# Fitting a minibinder to a bacterial four helix bundle

The target is a bacterial four helix bundle protein. The site was mostly helical, running from a loop near the N terminus, across a nonpolar stretch, to a cluster of arginines and polar residues.

Target sequence: MNLMANYKNLIAWQKAHKLALLIYKLTESFPRHEQFALTTQLRRAVLSIPTNIVEGYNRKSKKEFVHFIDIALGSVAEVEYLLEFSVDLGYINEADIKESKMLIVEVGKLLWSIQKSQLQP

Starting binder, 63 residues: DDEDDVAEDLQYFVENIAPLKLEYDRLYREAVASGDPEAIAAVNREFNRTTLAAFKEWIRRRQ

All structures and binding effects here were computed rather than measured, and could be mistaken.

Binder helix 1 ran from target L3 and M4, past W13 and V54, to R44. Helix 2 returned from target F36 toward L21 and H17. Each mutant was made from the best design so far, the incumbent, and compared with it. Swaps are always in the binder.

## The two helices along the bundle

The L10->V/F55->E/K56->F variant's engagement with the target likely faded. Binder L10 had rested against target L3, M4 and W13, and F55 against target A20, L21, Y24 and L47, while K56 only grazed target E28. The mutant could not be placed reliably. A carboxylate on that nonpolar patch is a plausible culprit, though the swaps were not separated.

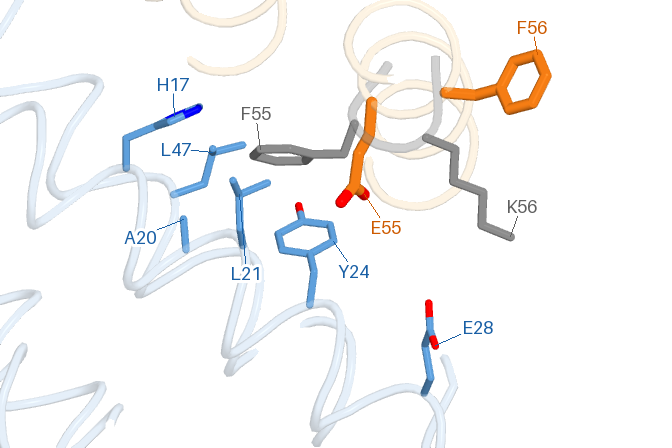
F55->E and K56->F near target L21, Y24, E28 and L47, with old side chains gray, new ones orange and target residues blue. The close-ups each come from a single predicted structure, whose polar contacts are dashed; the description keeps to bonds found in a majority of the models.

K21->V/N48->L/W58->F was predicted to leave the complex about as stable as before. Valine kept K21's contacts with target L47 and T51 but not S48. Leucine traded N48's hydrogen bond to target R43 for contact with target Q35 and F36, and F58 still met target H17. Gains and losses may have cancelled, and the starting design stayed.

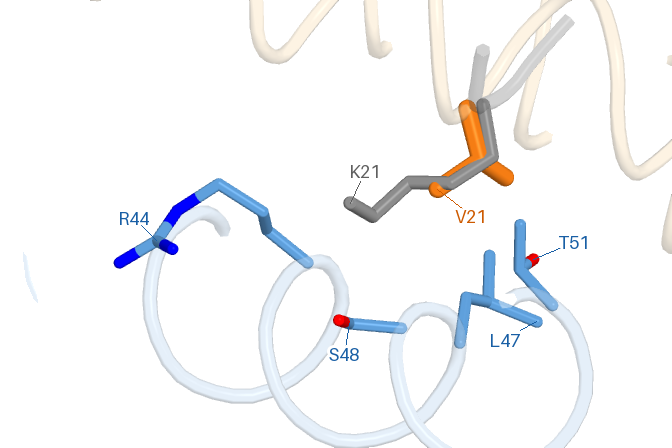
K21->V beside target R44, L47, S48 and T51.

E3->Q/D9->N/F47->I raised a flag for possible affinity loss in the model. The binder's two acids had only brushed target M4 and W13, whereas F47 lay against target R44 and L47. No dependable pose emerged, but I suspect the missing ring, since an aromatic face suits an arginine side chain.

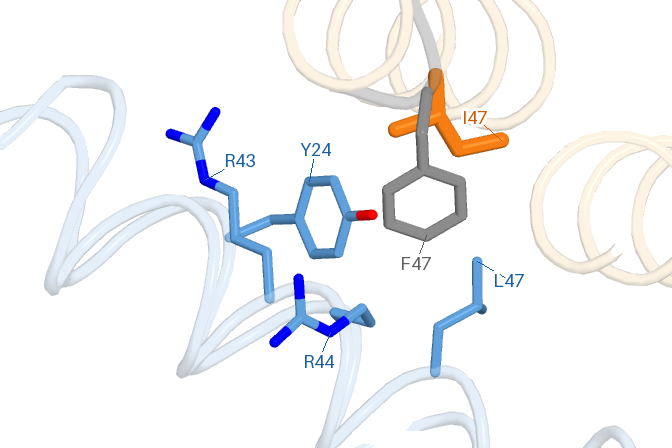
F47->I near target Y24, R43, R44 and L47.

For mutant F13->M, predicted binding diminished. The binder's phenylalanine had sat among target W13, P50, T51 and V54, and with methionine the pose became uncertain. As this swap came alone, it suggests that the hollow prefers a broad, rigid ring to a flexible hydrophobic chain.

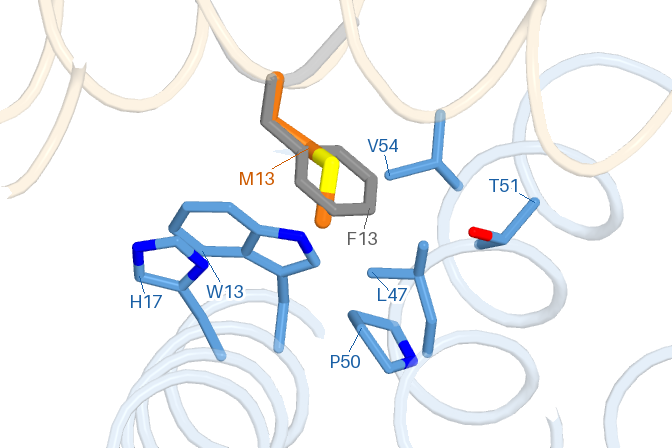
F13->M, laid onto the earlier design's pose, among target W13, P50, T51 and V54.

The I17->A/A18->G variant's hold on the target likely weakened. Binder I17 had covered target L47, and A18 just reached target T51. The mutant found no trustworthy placement. Alanine removes nonpolar surface and glycine tends to loosen a helix, so either could have contributed.

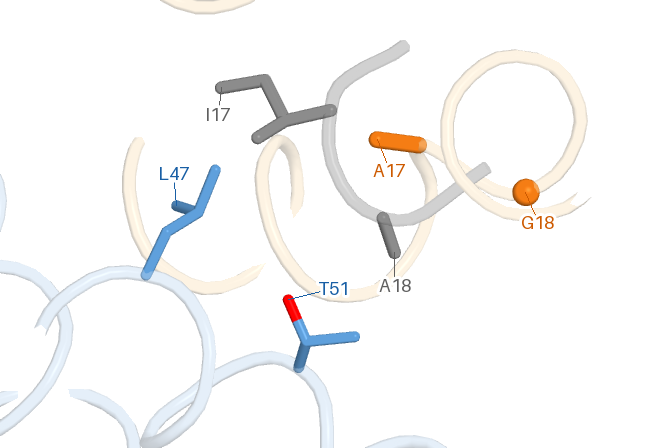
I17->A and A18->G, laid onto the earlier design's pose, opposite target L47 and T51.

## The N-terminal loop and the middle of the site

The computed outcome of A7->R was a much more stable complex. Alanine had scarcely reached target M4, while arginine lay against it, presumably using its long aliphatic stem. Far away, binder N48 gained a hydrogen bond to the backbone of target Q35. These modest changes do not fully explain so large a gain. This mutant became the incumbent.

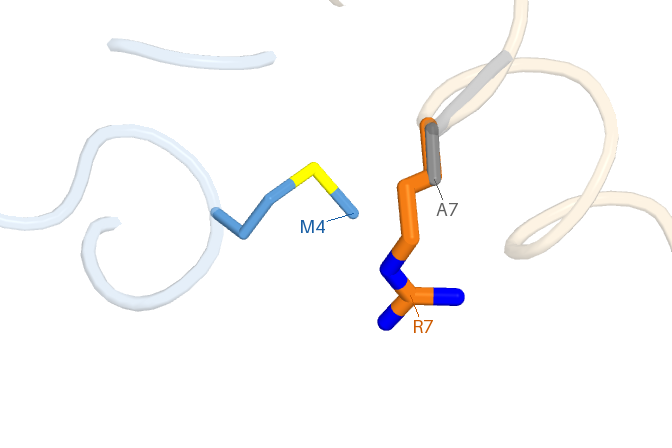
A7->R next to target M4.

K21->F/F55->L was flagged for a possible drop in predicted affinity. F21 touched the same target residues as the lysine: R44, L47, S48 and T51. L55 kept target L21 and Y24 but gave up H17, A20 and L47, and binder L22 left target E55. The pair covered less of the target, although neither swap can be blamed alone, and both were discarded.

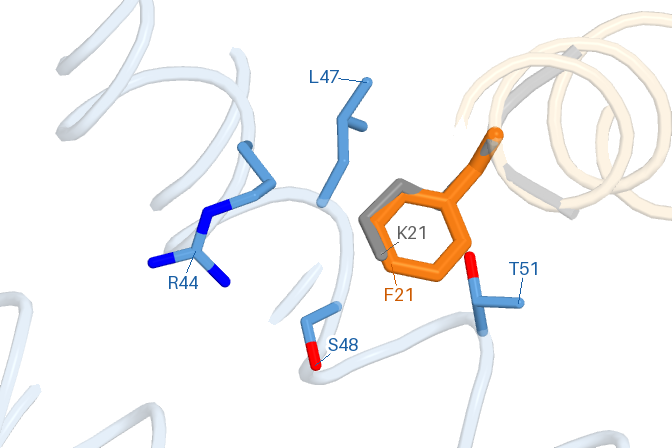
K21->F against target R44, L47, S48 and T51.

Mutant R7->A/Y24->H/R29->D showed enhanced binding in the model. The restored alanine now stayed against target M4. Histidine preserved the tyrosine's contact with target R44 and added a hydrogen bond, which a neutral imidazole can accept from arginine. Position 29 had no lasting contact either way. The new bond is an attractive explanation, but it was not isolated. All three swaps entered the incumbent.

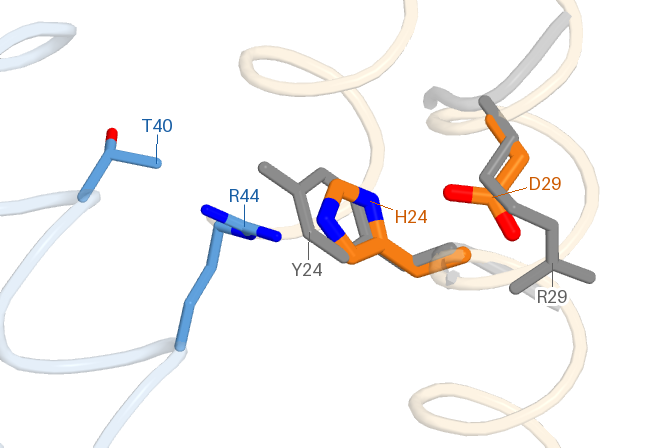
Y24->H and R29->D, with target T40 and R44.

The L10->A variant's engagement likely fell off sharply. The binder's leucine had bridged target L3, M4 and W13, and alanine reached only W13. Evidently this position needs enough hydrophobic bulk to tie the target's loop to its neighbouring helix.

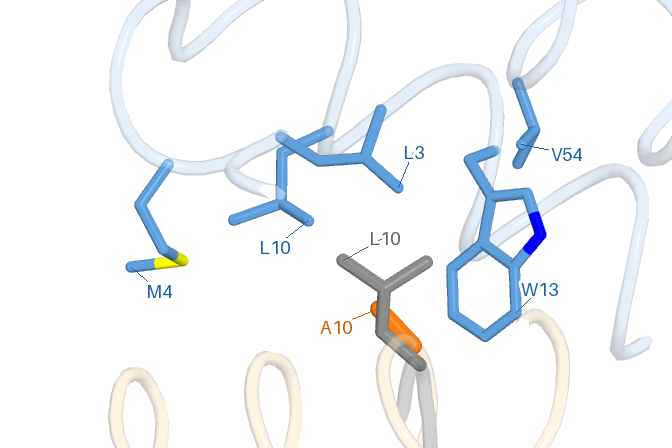
L10->A near target L3, M4 and W13.

## The arginine cluster and the flanking patches

R45->N/F47->A was predicted to destabilize the complex severely. Asparagine still met target F36, but A47 lost the ring's contacts with target R43, R44 and L47. Binder K21 and H24 no longer nestled against target R44, and K21's charge came close to it. A new backbone hydrogen bond from K21 and a salt bridge from binder D25, both to target R44, did not compensate. The ring probably organized this corner.

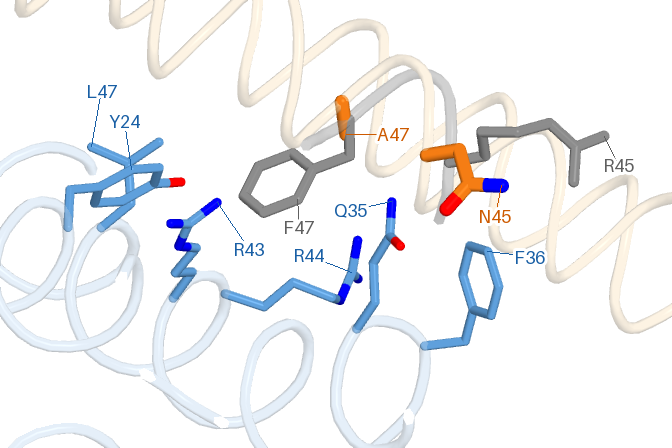
F47->A and R45->N near target F36, R43, R44 and L47.

The model flagged V6->S/V14->T/F55->Y for possible affinity loss. Serine left target L10 and hydrogen bonded to target Q14, while threonine kept target V54 but lost M1. Tyrosine held target L21 and L47 and exchanged Y24 for H17. Binder A7 and L10 also slipped off target M4 and L3, respectively. Every swap added a hydroxyl, perhaps a poor bargain on mostly nonpolar surfaces.

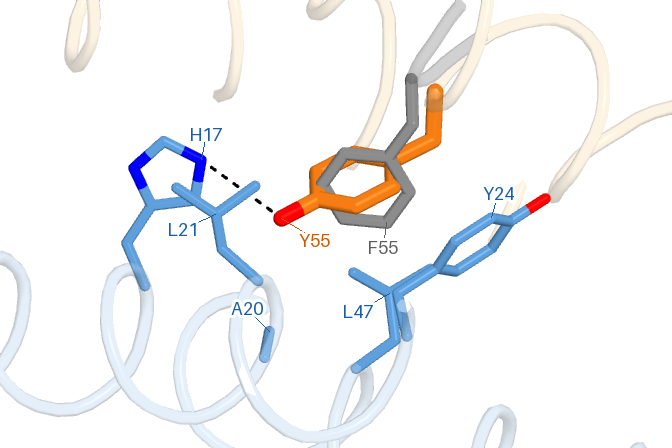
F55->Y, with the old binder laid onto the new pose, near target H17, L21, Y24 and L47.

For mutant A7->R/A18->M, computed binding improved. This time arginine hydrogen bonded to the backbone of target L3 and M4 and leaned on target L10. A loop suits such a donor because its carbonyls are often free. Methionine spread across target T51, V54 and E55, where alanine had only grazed T51, although binder L22 lost target E55. Either swap could have helped, and both were carried forward.

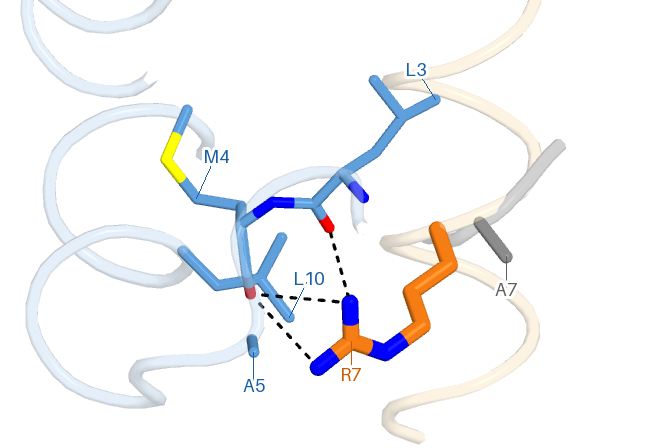
A7->R beside target L3, M4, A5 and L10.

## The hollow beside target W13

The F13->V/L22->Y/K56->Y variant's grip likely faded a great deal. Binder F13 had contacted target W13, H17, P50, T51 and V54, whereas valine hardly reached W13 and T51. Y22 moved from target T51 to hydrogen bond with E55. Y56 traded a salt bridge with target E28 for contact with Y24 and a bond to A20's backbone. Binder R7 also lost part of its hold on the loop. New bonds at the edges apparently could not replace a filled centre.

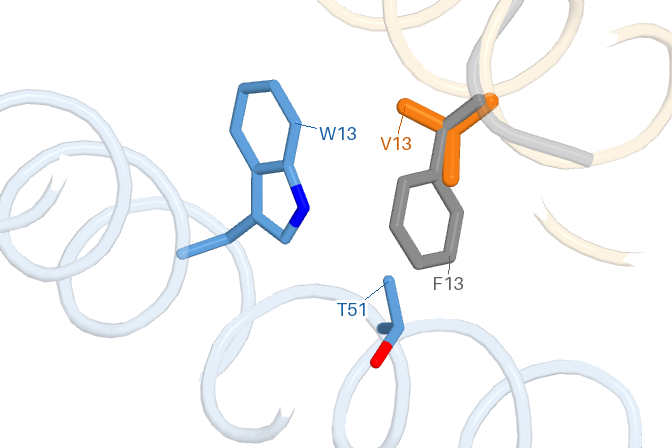
F13->V, with the old binder laid onto the new pose, near target W13 and T51.

The modelled outcome of F13->A/L22->E/L52->A was a less stable complex. A13 touched only target W13, E22 left target T51 and put its charge near E55, and A52 still met target Y24. Binder K56 lost its salt bridge to target E28, while D25 gained one with target R44. An emptied hollow and charge repulsion are both plausible costs.

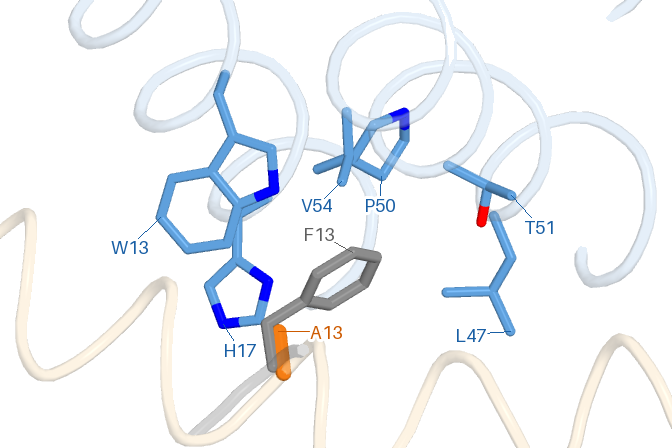
F13->A among target W13, H17, P50, T51 and V54.

## Helix 2 and its neighbours on helix 1

A39->R/F55->L/W58->F earned a flag for possible affinity gain in the model. Position 39 remained away from the target. L55 narrowed the old ring's footprint to target L21 and Y24, and F58 kept the tryptophan's contacts with target H17 and L21. Elsewhere, binder Y28 and N44 gained hydrogen bonds to target R44. Smaller side chains may have let the binder settle differently, but both swaps had appeared earlier in mutants that brought no gain, so context seems to matter. This became the incumbent.

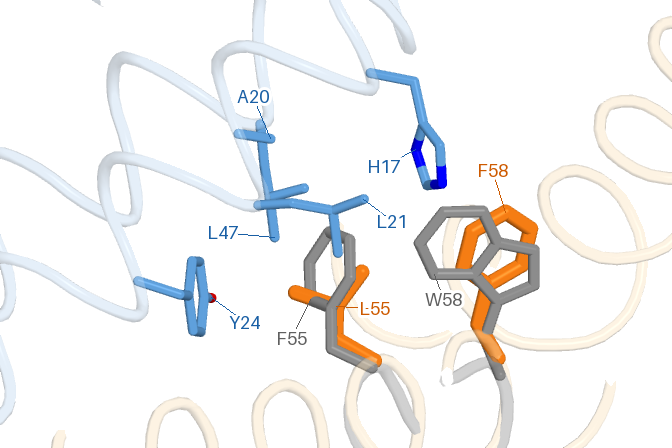
F55->L and W58->F facing target H17, L21 and Y24.

Mutant R7->H/F13->A/I17->A had greatly diminished predicted binding. It removed the side chains that bonded to the target's loop, filled the hollow beside target W13 and covered target L47. No reliable pose remained, probably because helix 1 had lost several supports together.

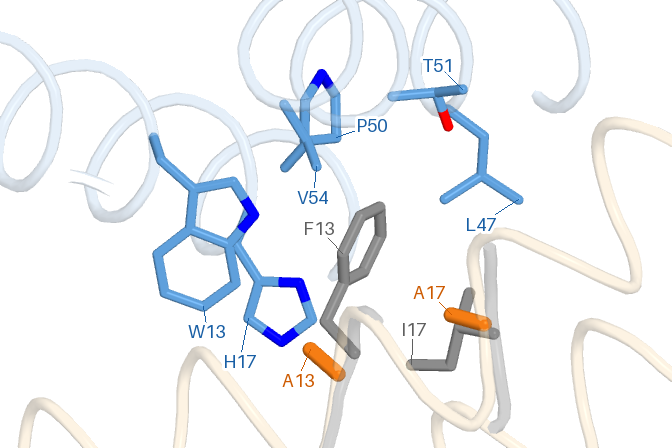
F13->A and I17->A, laid onto the earlier design's pose, near target W13, L47, P50, T51 and V54.

The R45->A variant's engagement likely held steady. Alanine touched target F36 just as arginine had, so the charged tip seems dispensable. That also points to F47->A as the main cost in the earlier R45->N/F47->A mutant. The incumbent kept its arginine.

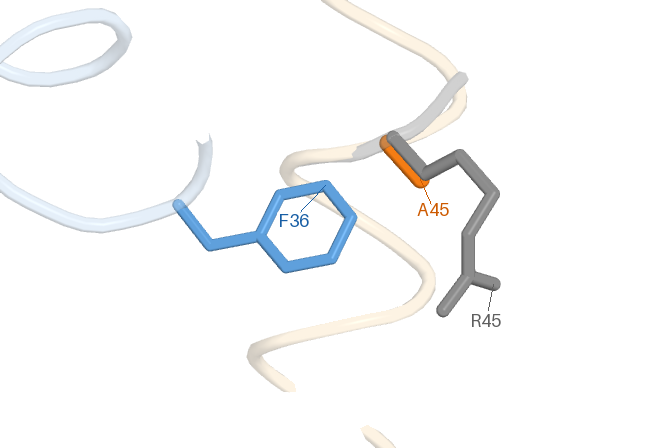
R45->A beside target F36.

R7->I/A41->L/F58->Q was computed to destabilize the complex. Isoleucine touched target M4 but could not make arginine's backbone bonds. L41 made fuller contact with target F36, while Q58 replaced the ring's contacts with target H17 and L21 by a hydrogen bond to H17. Binder Y28 and N44 also lost their bonds to target R44. The losses presumably outweighed the additions.

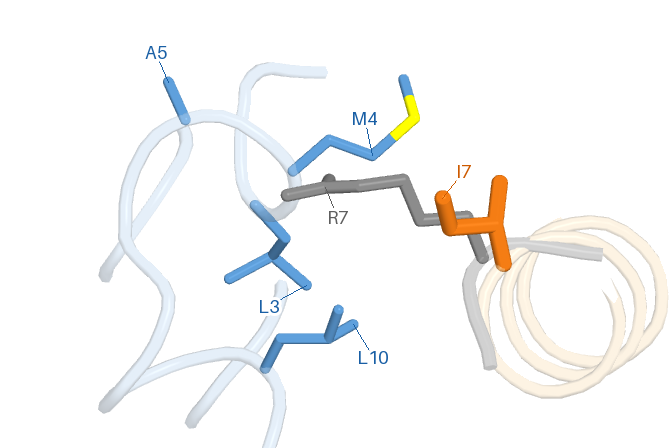
R7->I near target L3, M4, A5 and L10.

The flag on K21->E was a possible large loss of predicted affinity. The binder's lysine had stretched along target R44, L47, S48 and T51, and the mutant could not be placed with confidence. One might expect glutamate to pair with target R44, but valine's earlier tolerance suggests that nonpolar contact matters more here. A carboxylate beside target L47 may be costly to bury.

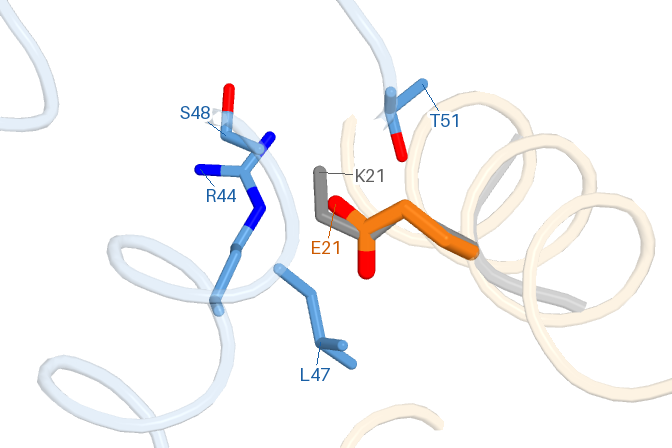
K21->E beside target R44, L47, S48 and T51.

## What the target asks of a binder

The best design was the last incumbent, carrying A7->R/A18->M/Y24->H/R29->D/A39->R/F55->L/W58->F. It was predicted to bind far better than the start, with a confidently modelled interface.

Final binder: DDEDDVREDLQYFVENIMPLKLEHDRLYDEAVASGDPERIAAVNREFNRTTLAALKEFIRRRQ

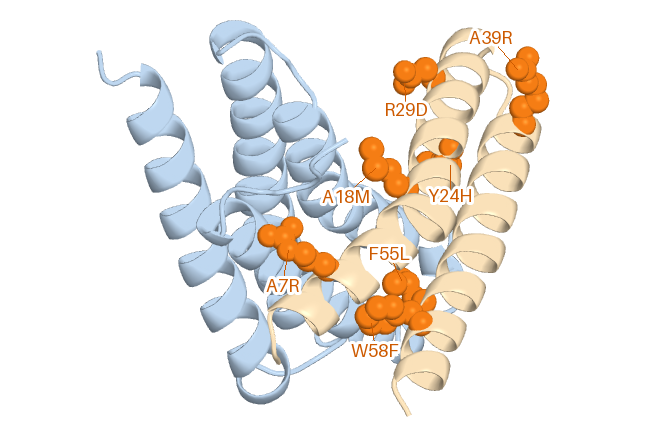
The final complex, with the target pale blue, the binder pale orange and side chains that differ from the start as orange spheres.

The predictions favor a hydrophobic stripe along binder helix 1. The clearest cases are leucine at 10, against target L3, M4 and W13, and phenylalanine at 13, among target W13, P50, T51 and V54. Isoleucine at 17 and methionine at 18 extend the stripe, though neither was tested alone. Arginine at 7 suits the backbone of the target's loop, and position 21 favors an aliphatic stretch, such as lysine's stem, over target L47 and T51.

Around target R44, the models favor phenylalanine at binder 47 and neutral hydrogen bonding partners at 24, 28 and 44. Hydrophobic side chains at binder 55 and 58 suit target L21, Y24 and H17, and need not be the largest available, while position 45 tolerates alanine.

The predictions argue against shrinking binder 10, 13 or 47 and against an acid at 21. Less firmly, they disfavor acids at 22 and 55, and giving up nonpolar coverage for a hydrogen bond at the edge of the site.